# Side chains at the interface: a minibinder for a CopG family regulator

The target, a CopG family transcriptional regulator from Gammaproteobacteria, is represented by this sequence: MKRLKCLLSALLLASSMTTVAGEAAADKEMTVYRSPTCGCCGKWIAHVKHNHFAIKDIVSDDMQAVKQKFGVPSELSSCHTAIVDGYVIEGHVPAADIEKLLKTKPNVVGISAPGMPMGSPGMEMGGRQDDYTVVSFDKDGKAQVFSEHKAGQ

The starting design is a minibinder of 63 residues: QRFYDDLDSPIHLDAFAWVFEQLYDRGKISKADRKAFVRDFEAYEEHPELHDPRDFRKYRHLL

The site on the target consists mostly of loops. One stretch runs from Pro36 and Thr37 to Gly39 and Cys40 in a helix, and faces both the first and second helices of the binder. The first helix also reaches the target's Ser78 and Cys79 and a patch rich in methionine: Met116, Met118, Met123 and Met125. The target's Asp61 and Gln64 offer polar contacts.

All structures and outcomes here are a model's predictions, plausible but untested by experiment. Each trial starts from the best design so far, called the baseline, and is compared with it.

## Trial 1

Problem: The binder's Gln22 grazes the target's Ser77, and its Glu45 grazes Gly39. What follows from changing glutamine 22 to leucine and glutamate 45 to aspartate?

Solution: The score is essentially level, and the baseline stays. Leu22 makes no lasting contact, while Asp45 still only brushes Gly39. Exchanging marginal contacts for equally marginal ones seems to matter little.

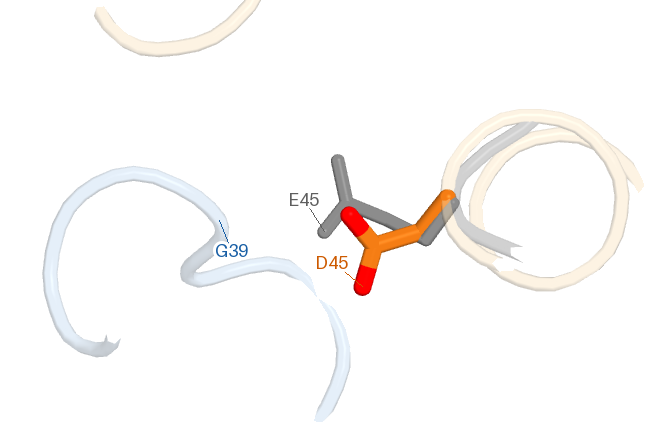
Glutamate 45 to aspartate is shown near Gly39, with the old side chain gray, the new one orange and the target blue. Dashes in these pictures mark polar contacts in a single prediction; the text follows the consensus of the predictions, so the two can differ.

## Trial 2

Problem: The binder's Phe3, in a loop, rests on the target's Met118, and its Phe41 covers Thr37 and Gly39. How does it fare with phenylalanine 3 to glutamate and phenylalanine 41 to glycine?

Solution: It is predicted to bind worse and is discarded. The model cannot place it reliably. Glutamate is a poor partner for methionine, and glycine removes packing and tends to loosen a helix, so either could be responsible.

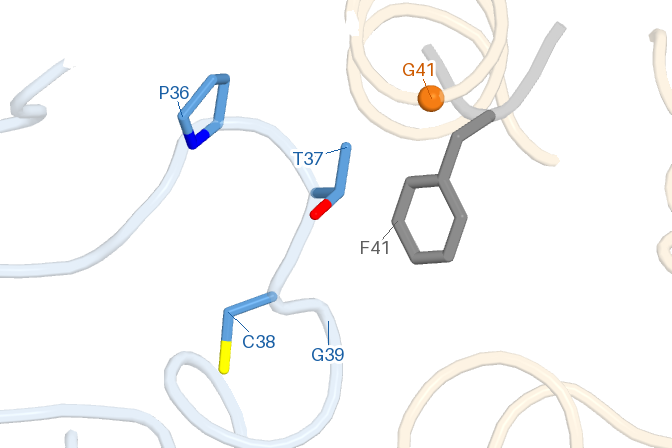
Phenylalanine 41 to glycine is shown beside target residues Pro36 to Gly39.

## Trial 3

Problem: The binder's Phe41, on the second helix, lies against the target's Thr37 and Gly39. What does phenylalanine 41 to lysine do on its own?

Solution: It brings a predicted gain and becomes the baseline. Lys41 packs against Thr37 and hydrogen-bonds to its backbone. Elsewhere, the binder's Asp14 gains a bond to the Gly39 backbone, and Trp18 loses touch with Gly115. Lysine probably suits this spot because its hydrocarbon stem can pack while its amino group serves an exposed carbonyl.

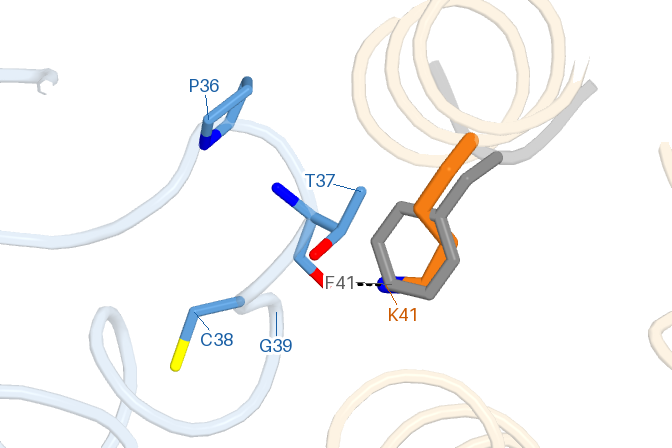
Phenylalanine 41 to lysine appears with the target's Pro36, Thr37, Cys38 and Gly39.

## Trial 4

Problem: The binder's Trp18 spans the target's Ser77, Ser78, Cys79 and Met116, while Glu45 hardly reaches Gly39. What happens with tryptophan 18 to threonine and glutamate 45 to threonine?

Solution: The predicted loss is large, so neither replacement is kept. No dependable binding arrangement emerges. Threonine is probably too small to cover the surface under the tryptophan ring, although the change at 45 may contribute.

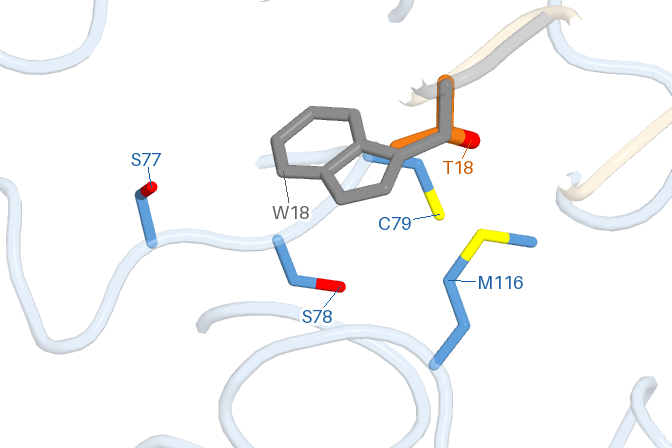
Tryptophan 18 to threonine is laid onto the earlier pose, near the target's Ser77, Ser78, Cys79 and Met116.

## Trial 5

Problem: On the binder's first helix, Ala15 just reaches the target's Met116, and Trp18 covers Met116 and Ser77 to Cys79. What comes of alanine 15 to valine and tryptophan 18 to phenylalanine?

Solution: This design is superior by the score, and both replacements carry forward. Val15 now packs against Met116, and Phe18 sits on Ser78, Cys79, Gly115 and Met116. A larger side chain at 15 and a smaller ring one turn away may fit the methionine more closely, but the credit cannot be divided.

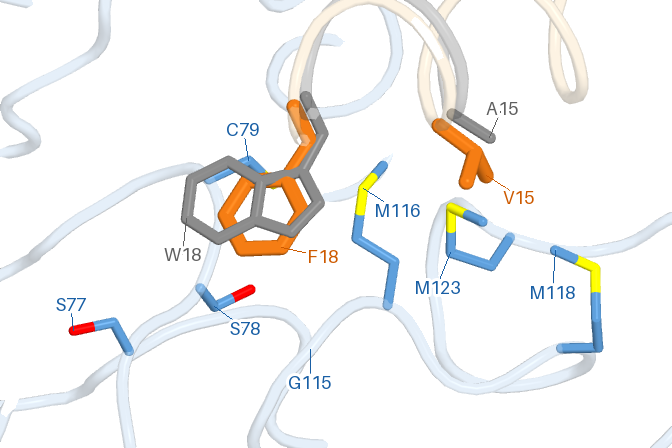
Tryptophan 18 to phenylalanine and alanine 15 to valine are shown with target residues including Ser78, Cys79 and Met116.

## Trial 6

Problem: The binder's Arg34 forms a salt bridge with the target's Asp61, and Val38 leans on Pro36 and Thr37. What is the effect of arginine 34 to lysine and valine 38 to isoleucine?

Solution: Predicted binding is far worse, and the baseline stands. The binder's position becomes uncertain, leaving no contacts to explain why. Lysine may fail to reproduce arginine's reach, or isoleucine may crowd the proline. Chemically similar replacements are not necessarily safe.

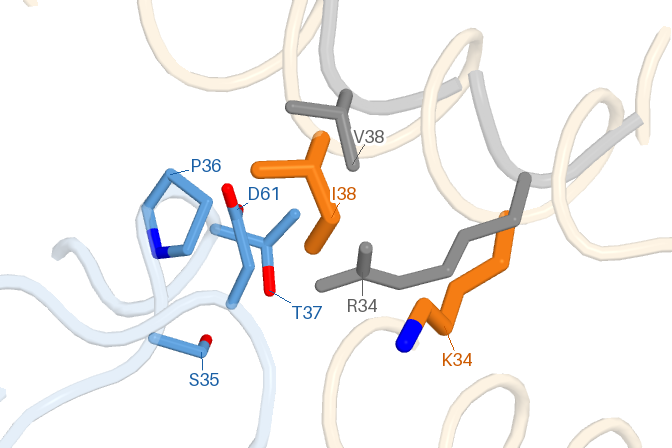
Valine 38 to isoleucine and arginine 34 to lysine are overlaid on the earlier pose, with the target's Ser35, Pro36, Thr37 and Asp61.

## Trial 7

Problem: The binder's Phe3 contacts the target's Met118, and Glu45 skims Gly39. How do phenylalanine 3 to tyrosine and glutamate 45 to methionine compare with the baseline?

Solution: Together they are predicted to bind better, and they form the new baseline. Tyr3 preserves the Met118 contact, while Met45 lies along Thr37, Cys38 and Gly39. The added packing from a long, flexible, nonpolar side chain is the likelier reason, though tyrosine may also help.

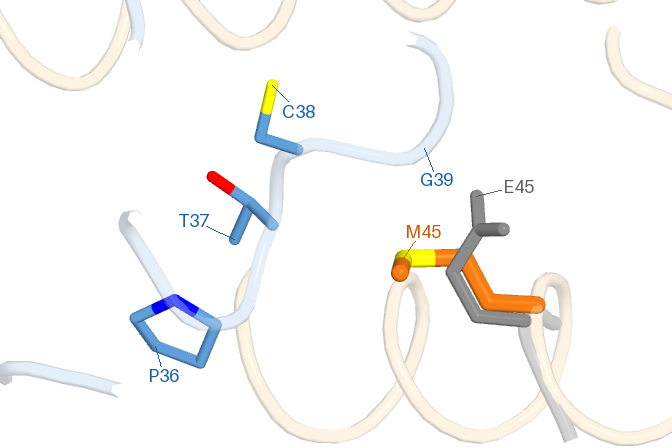
Glutamate 45 to methionine is drawn beside target residues Pro36 to Gly39.

## Trial 8

Problem: The binder's Phe18 rests on the target's Ser78, Cys79 and Met116, and Glu21 hydrogen-bonds to Thr37. What results from phenylalanine 18 to lysine and glutamate 21 to methionine?

Solution: The variant is far inferior by the score and is dropped. The model finds no convincing way to seat it. Lysine would put a charge on a largely nonpolar patch, and methionine cannot match glutamate's hydrogen bond. Both are plausible causes.

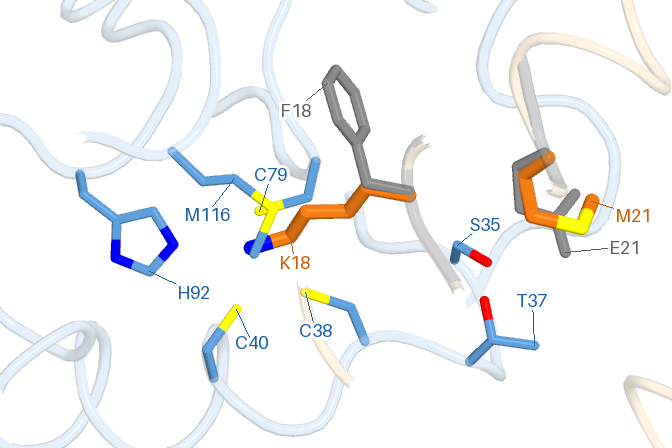
Phenylalanine 18 to lysine and glutamate 21 to methionine are laid onto the earlier pose, among target residues including Thr37, Cys79 and Met116.

## Trial 9

Problem: The binder's Asp14 nestles against the target's Gly39 and Cys40 and hydrogen-bonds to the backbone of both. What does aspartate 14 to asparagine change?

Solution: The result is a predicted loss, so Asp14 stays. Asn14 keeps the packing and the Gly39 bond but loses the bond to Cys40. A carboxylate has two oxygens that can accept bonds from backbone NH groups. Asparagine has only one and no charge, which probably makes it a weaker partner here.

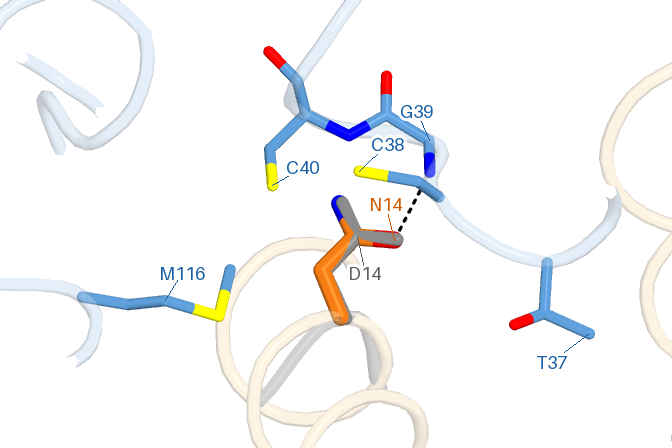
Aspartate 14 to asparagine is shown with the target's Thr37 to Cys40 and Met116.

## Trial 10

Problem: The binder's Tyr3 lies on the target's Met118, while Lys41 packs against Thr37 and bonds to its backbone. Where do tyrosine 3 to arginine and lysine 41 to tyrosine lead?

Solution: The design is inferior by the score and is set aside. Arg3 gives up Met118 and approaches the target's Arg128, where like charges may repel. Tyr41 packs on Thr37 and Gly39 and bonds to the Gly39 backbone. Meanwhile, the binder's Asp14 loses its own Gly39 bond, and Met45 loses Thr37 and Cys38. The ring may be gaining contacts at its neighbors' expense.

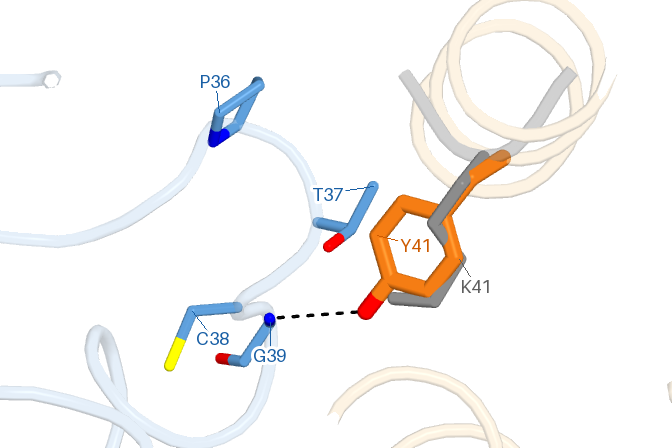
Lysine 41 to tyrosine appears next to target residues Pro36 to Gly39.

## Trial 11

Problem: The binder's Asp14 bonds to the backbone of the target's Gly39 and Cys40, and Met45 covers Thr37 to Gly39. What about aspartate 14 to glutamate with methionine 45 to alanine?

Solution: The pair is predicted to bind worse, leaving the baseline unchanged. Glu14 retains both bonds, but Ala45 has no persistent contact. The binder's Glu21 gains packing on Thr37, while His12 loses Met125. Removing the methionine's packing is the most apparent cost, although the longer glutamate could also shift the helix.

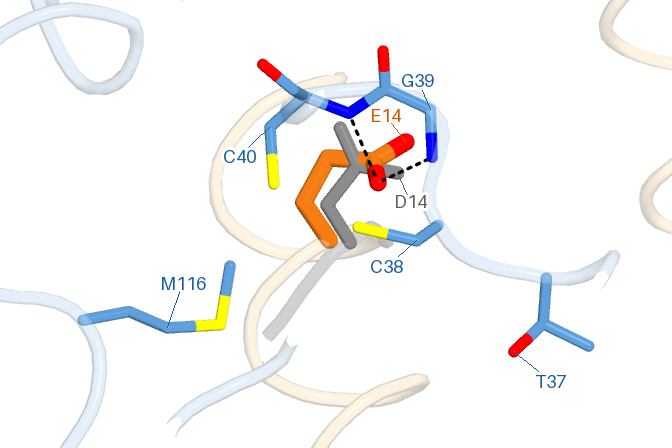
Aspartate 14 to glutamate is drawn with the target's Thr37 to Cys40 and Met116.

## Trial 12

Problem: The binder's Tyr3 touches the target's Met118, and Ile11 sits among Met118, Met123, Glu124 and Met125. How do tyrosine 3 to leucine and isoleucine 11 to phenylalanine perform?

Solution: A predicted loss keeps both out of the baseline. Leu3 still reaches Met118, but Phe11 holds only Met123 and Met125. A flat ring may fit this patch less well than branched isoleucine, though the leucine's share is unknown.

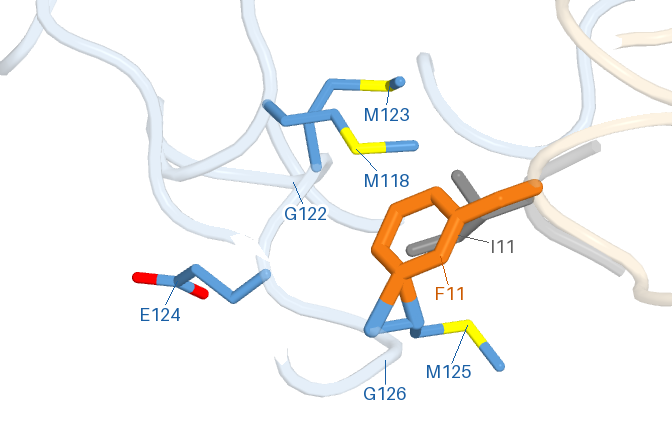
Isoleucine 11 to phenylalanine is shown with the target's Met118 and Gly122 to Gly126.

## Trial 13

Problem: The binder's Glu42, on the second helix, rests against the target's Pro36. What is the outcome of glutamate 42 to aspartate?

Solution: By the score it is inferior, and Glu42 remains. Asp42 has no stable contact with the target. Since the charge is the same, the missing methylene group probably matters, both for reaching the proline and for favoring a helix.

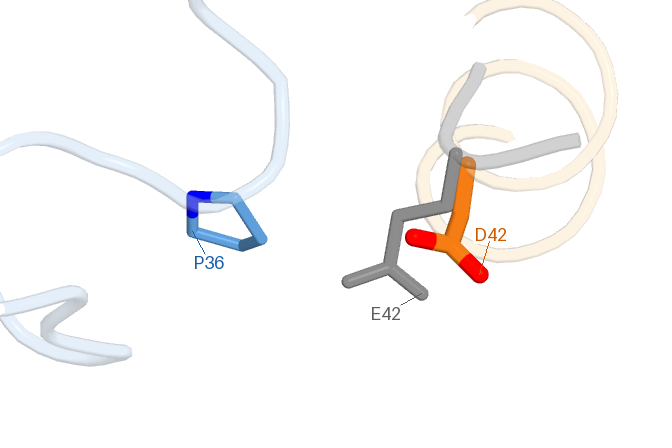
Glutamate 42 to aspartate appears beside the target's Pro36.

## Trial 14

Problem: The binder's Glu21 hydrogen-bonds to the target's Thr37, and Lys41 bonds to that residue's backbone. What follows from glutamate 21 to alanine and lysine 41 to asparagine?

Solution: The predicted loss is severe, and the variant is rejected. Ala21 makes no regular contact, and Asn41 packs on Thr37 without bonding to it. The binder's Met45 also loses Cys38. Giving up both hydrogen bonds to Thr37 likely loosens a central anchor.

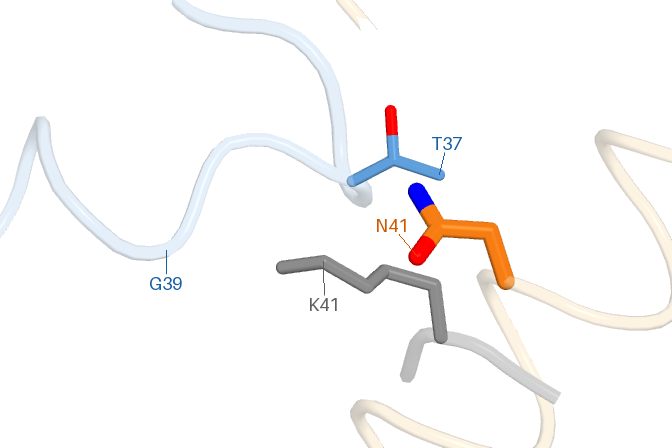
Lysine 41 to asparagine is shown with the target's Thr37 and Gly39.

## Trial 15

Problem: The binder's Asp14 holds the backbone of the target's Gly39 and Cys40, and Val38 meets Pro36 and Thr37. What happens with aspartate 14 to threonine and valine 38 to tyrosine?

Solution: This design is predicted to bind much worse and is not retained. Its placement on the target is unreliable. Threonine lacks the carboxylate, and tyrosine may be too bulky for the valine's space. As in trial 6, enlarging residue 38 accompanies a large loss, but neither trial isolates it.

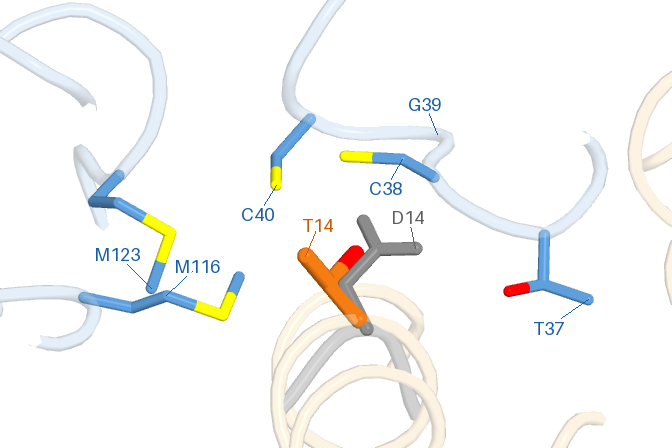
Aspartate 14 to threonine is overlaid on the earlier pose, near the target's Thr37 to Cys40, Met116 and Met123.

## Trial 16

Problem: The binder's Asp14 bonds to the target's Gly39 and Cys40, and Glu21 bonds to Thr37. What is the effect of aspartate 14 to valine and glutamate 21 to tyrosine?

Solution: The score marks it as far inferior, and the baseline holds. The model settles on no trustworthy pose. Valine's side chain cannot hydrogen-bond, and tyrosine may be too large to stand in for glutamate, so two polar anchors are probably lost at once.

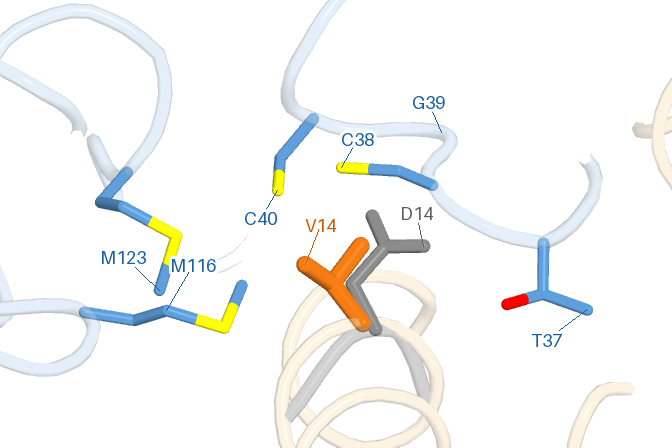
Aspartate 14 to valine is laid onto the earlier pose, with the target's Thr37 to Cys40, Met116 and Met123.

## The final design

The best design overall comes from trial 7: QRYYDDLDSPIHLDVFAFVFEQLYDRGKISKADRKAFVRDKEAYMEHPELHDPRDFRKYRHLL

It carries phenylalanine 3 to tyrosine, alanine 15 to valine, tryptophan 18 to phenylalanine, phenylalanine 41 to lysine and glutamate 45 to methionine. It is far superior to the start by the score, and its interface is modelled with confidence.

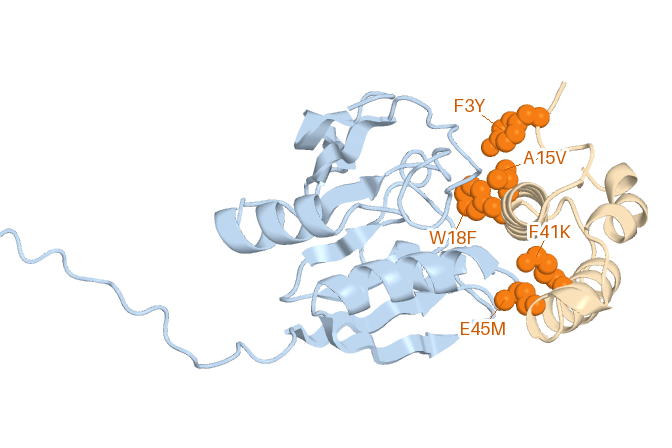
The final complex has the target in pale blue, the binder in pale orange and the side chains that differ from the start as orange spheres.

## What this target wants from a binder

The predictions favor hydrogen bonds to the target's Thr37 to Cys40 stretch: from the binder's Asp14 to the Gly39 and Cys40 backbone, and from Glu21 and Lys41 to Thr37. Around these they favor close packing, with Phe37 and a compact Val38 on Thr37, Glu42 long enough to reach Pro36, and Met45 along Thr37 to Gly39.

Against the target's methionines, the favored binder side chains are largely nonpolar: Tyr3 on Met118, branched Ile11 among Met118, Met123 and Met125, and Val15 with aromatic Phe18 on Met116. The final design also keeps His12 on Met125, Asp25 against Gln64 and the salt bridge from Arg34 to Asp61.

The predictions disfavor asparagine at binder position 14 and aspartate at 42, each tested alone. Paired replacements give less certain warnings against a charge at 3, a ring at 11, a small or charged residue at 18, loss of the glutamate at 21, lysine at 34, extra bulk at 38, and short side chains at 41 or 45.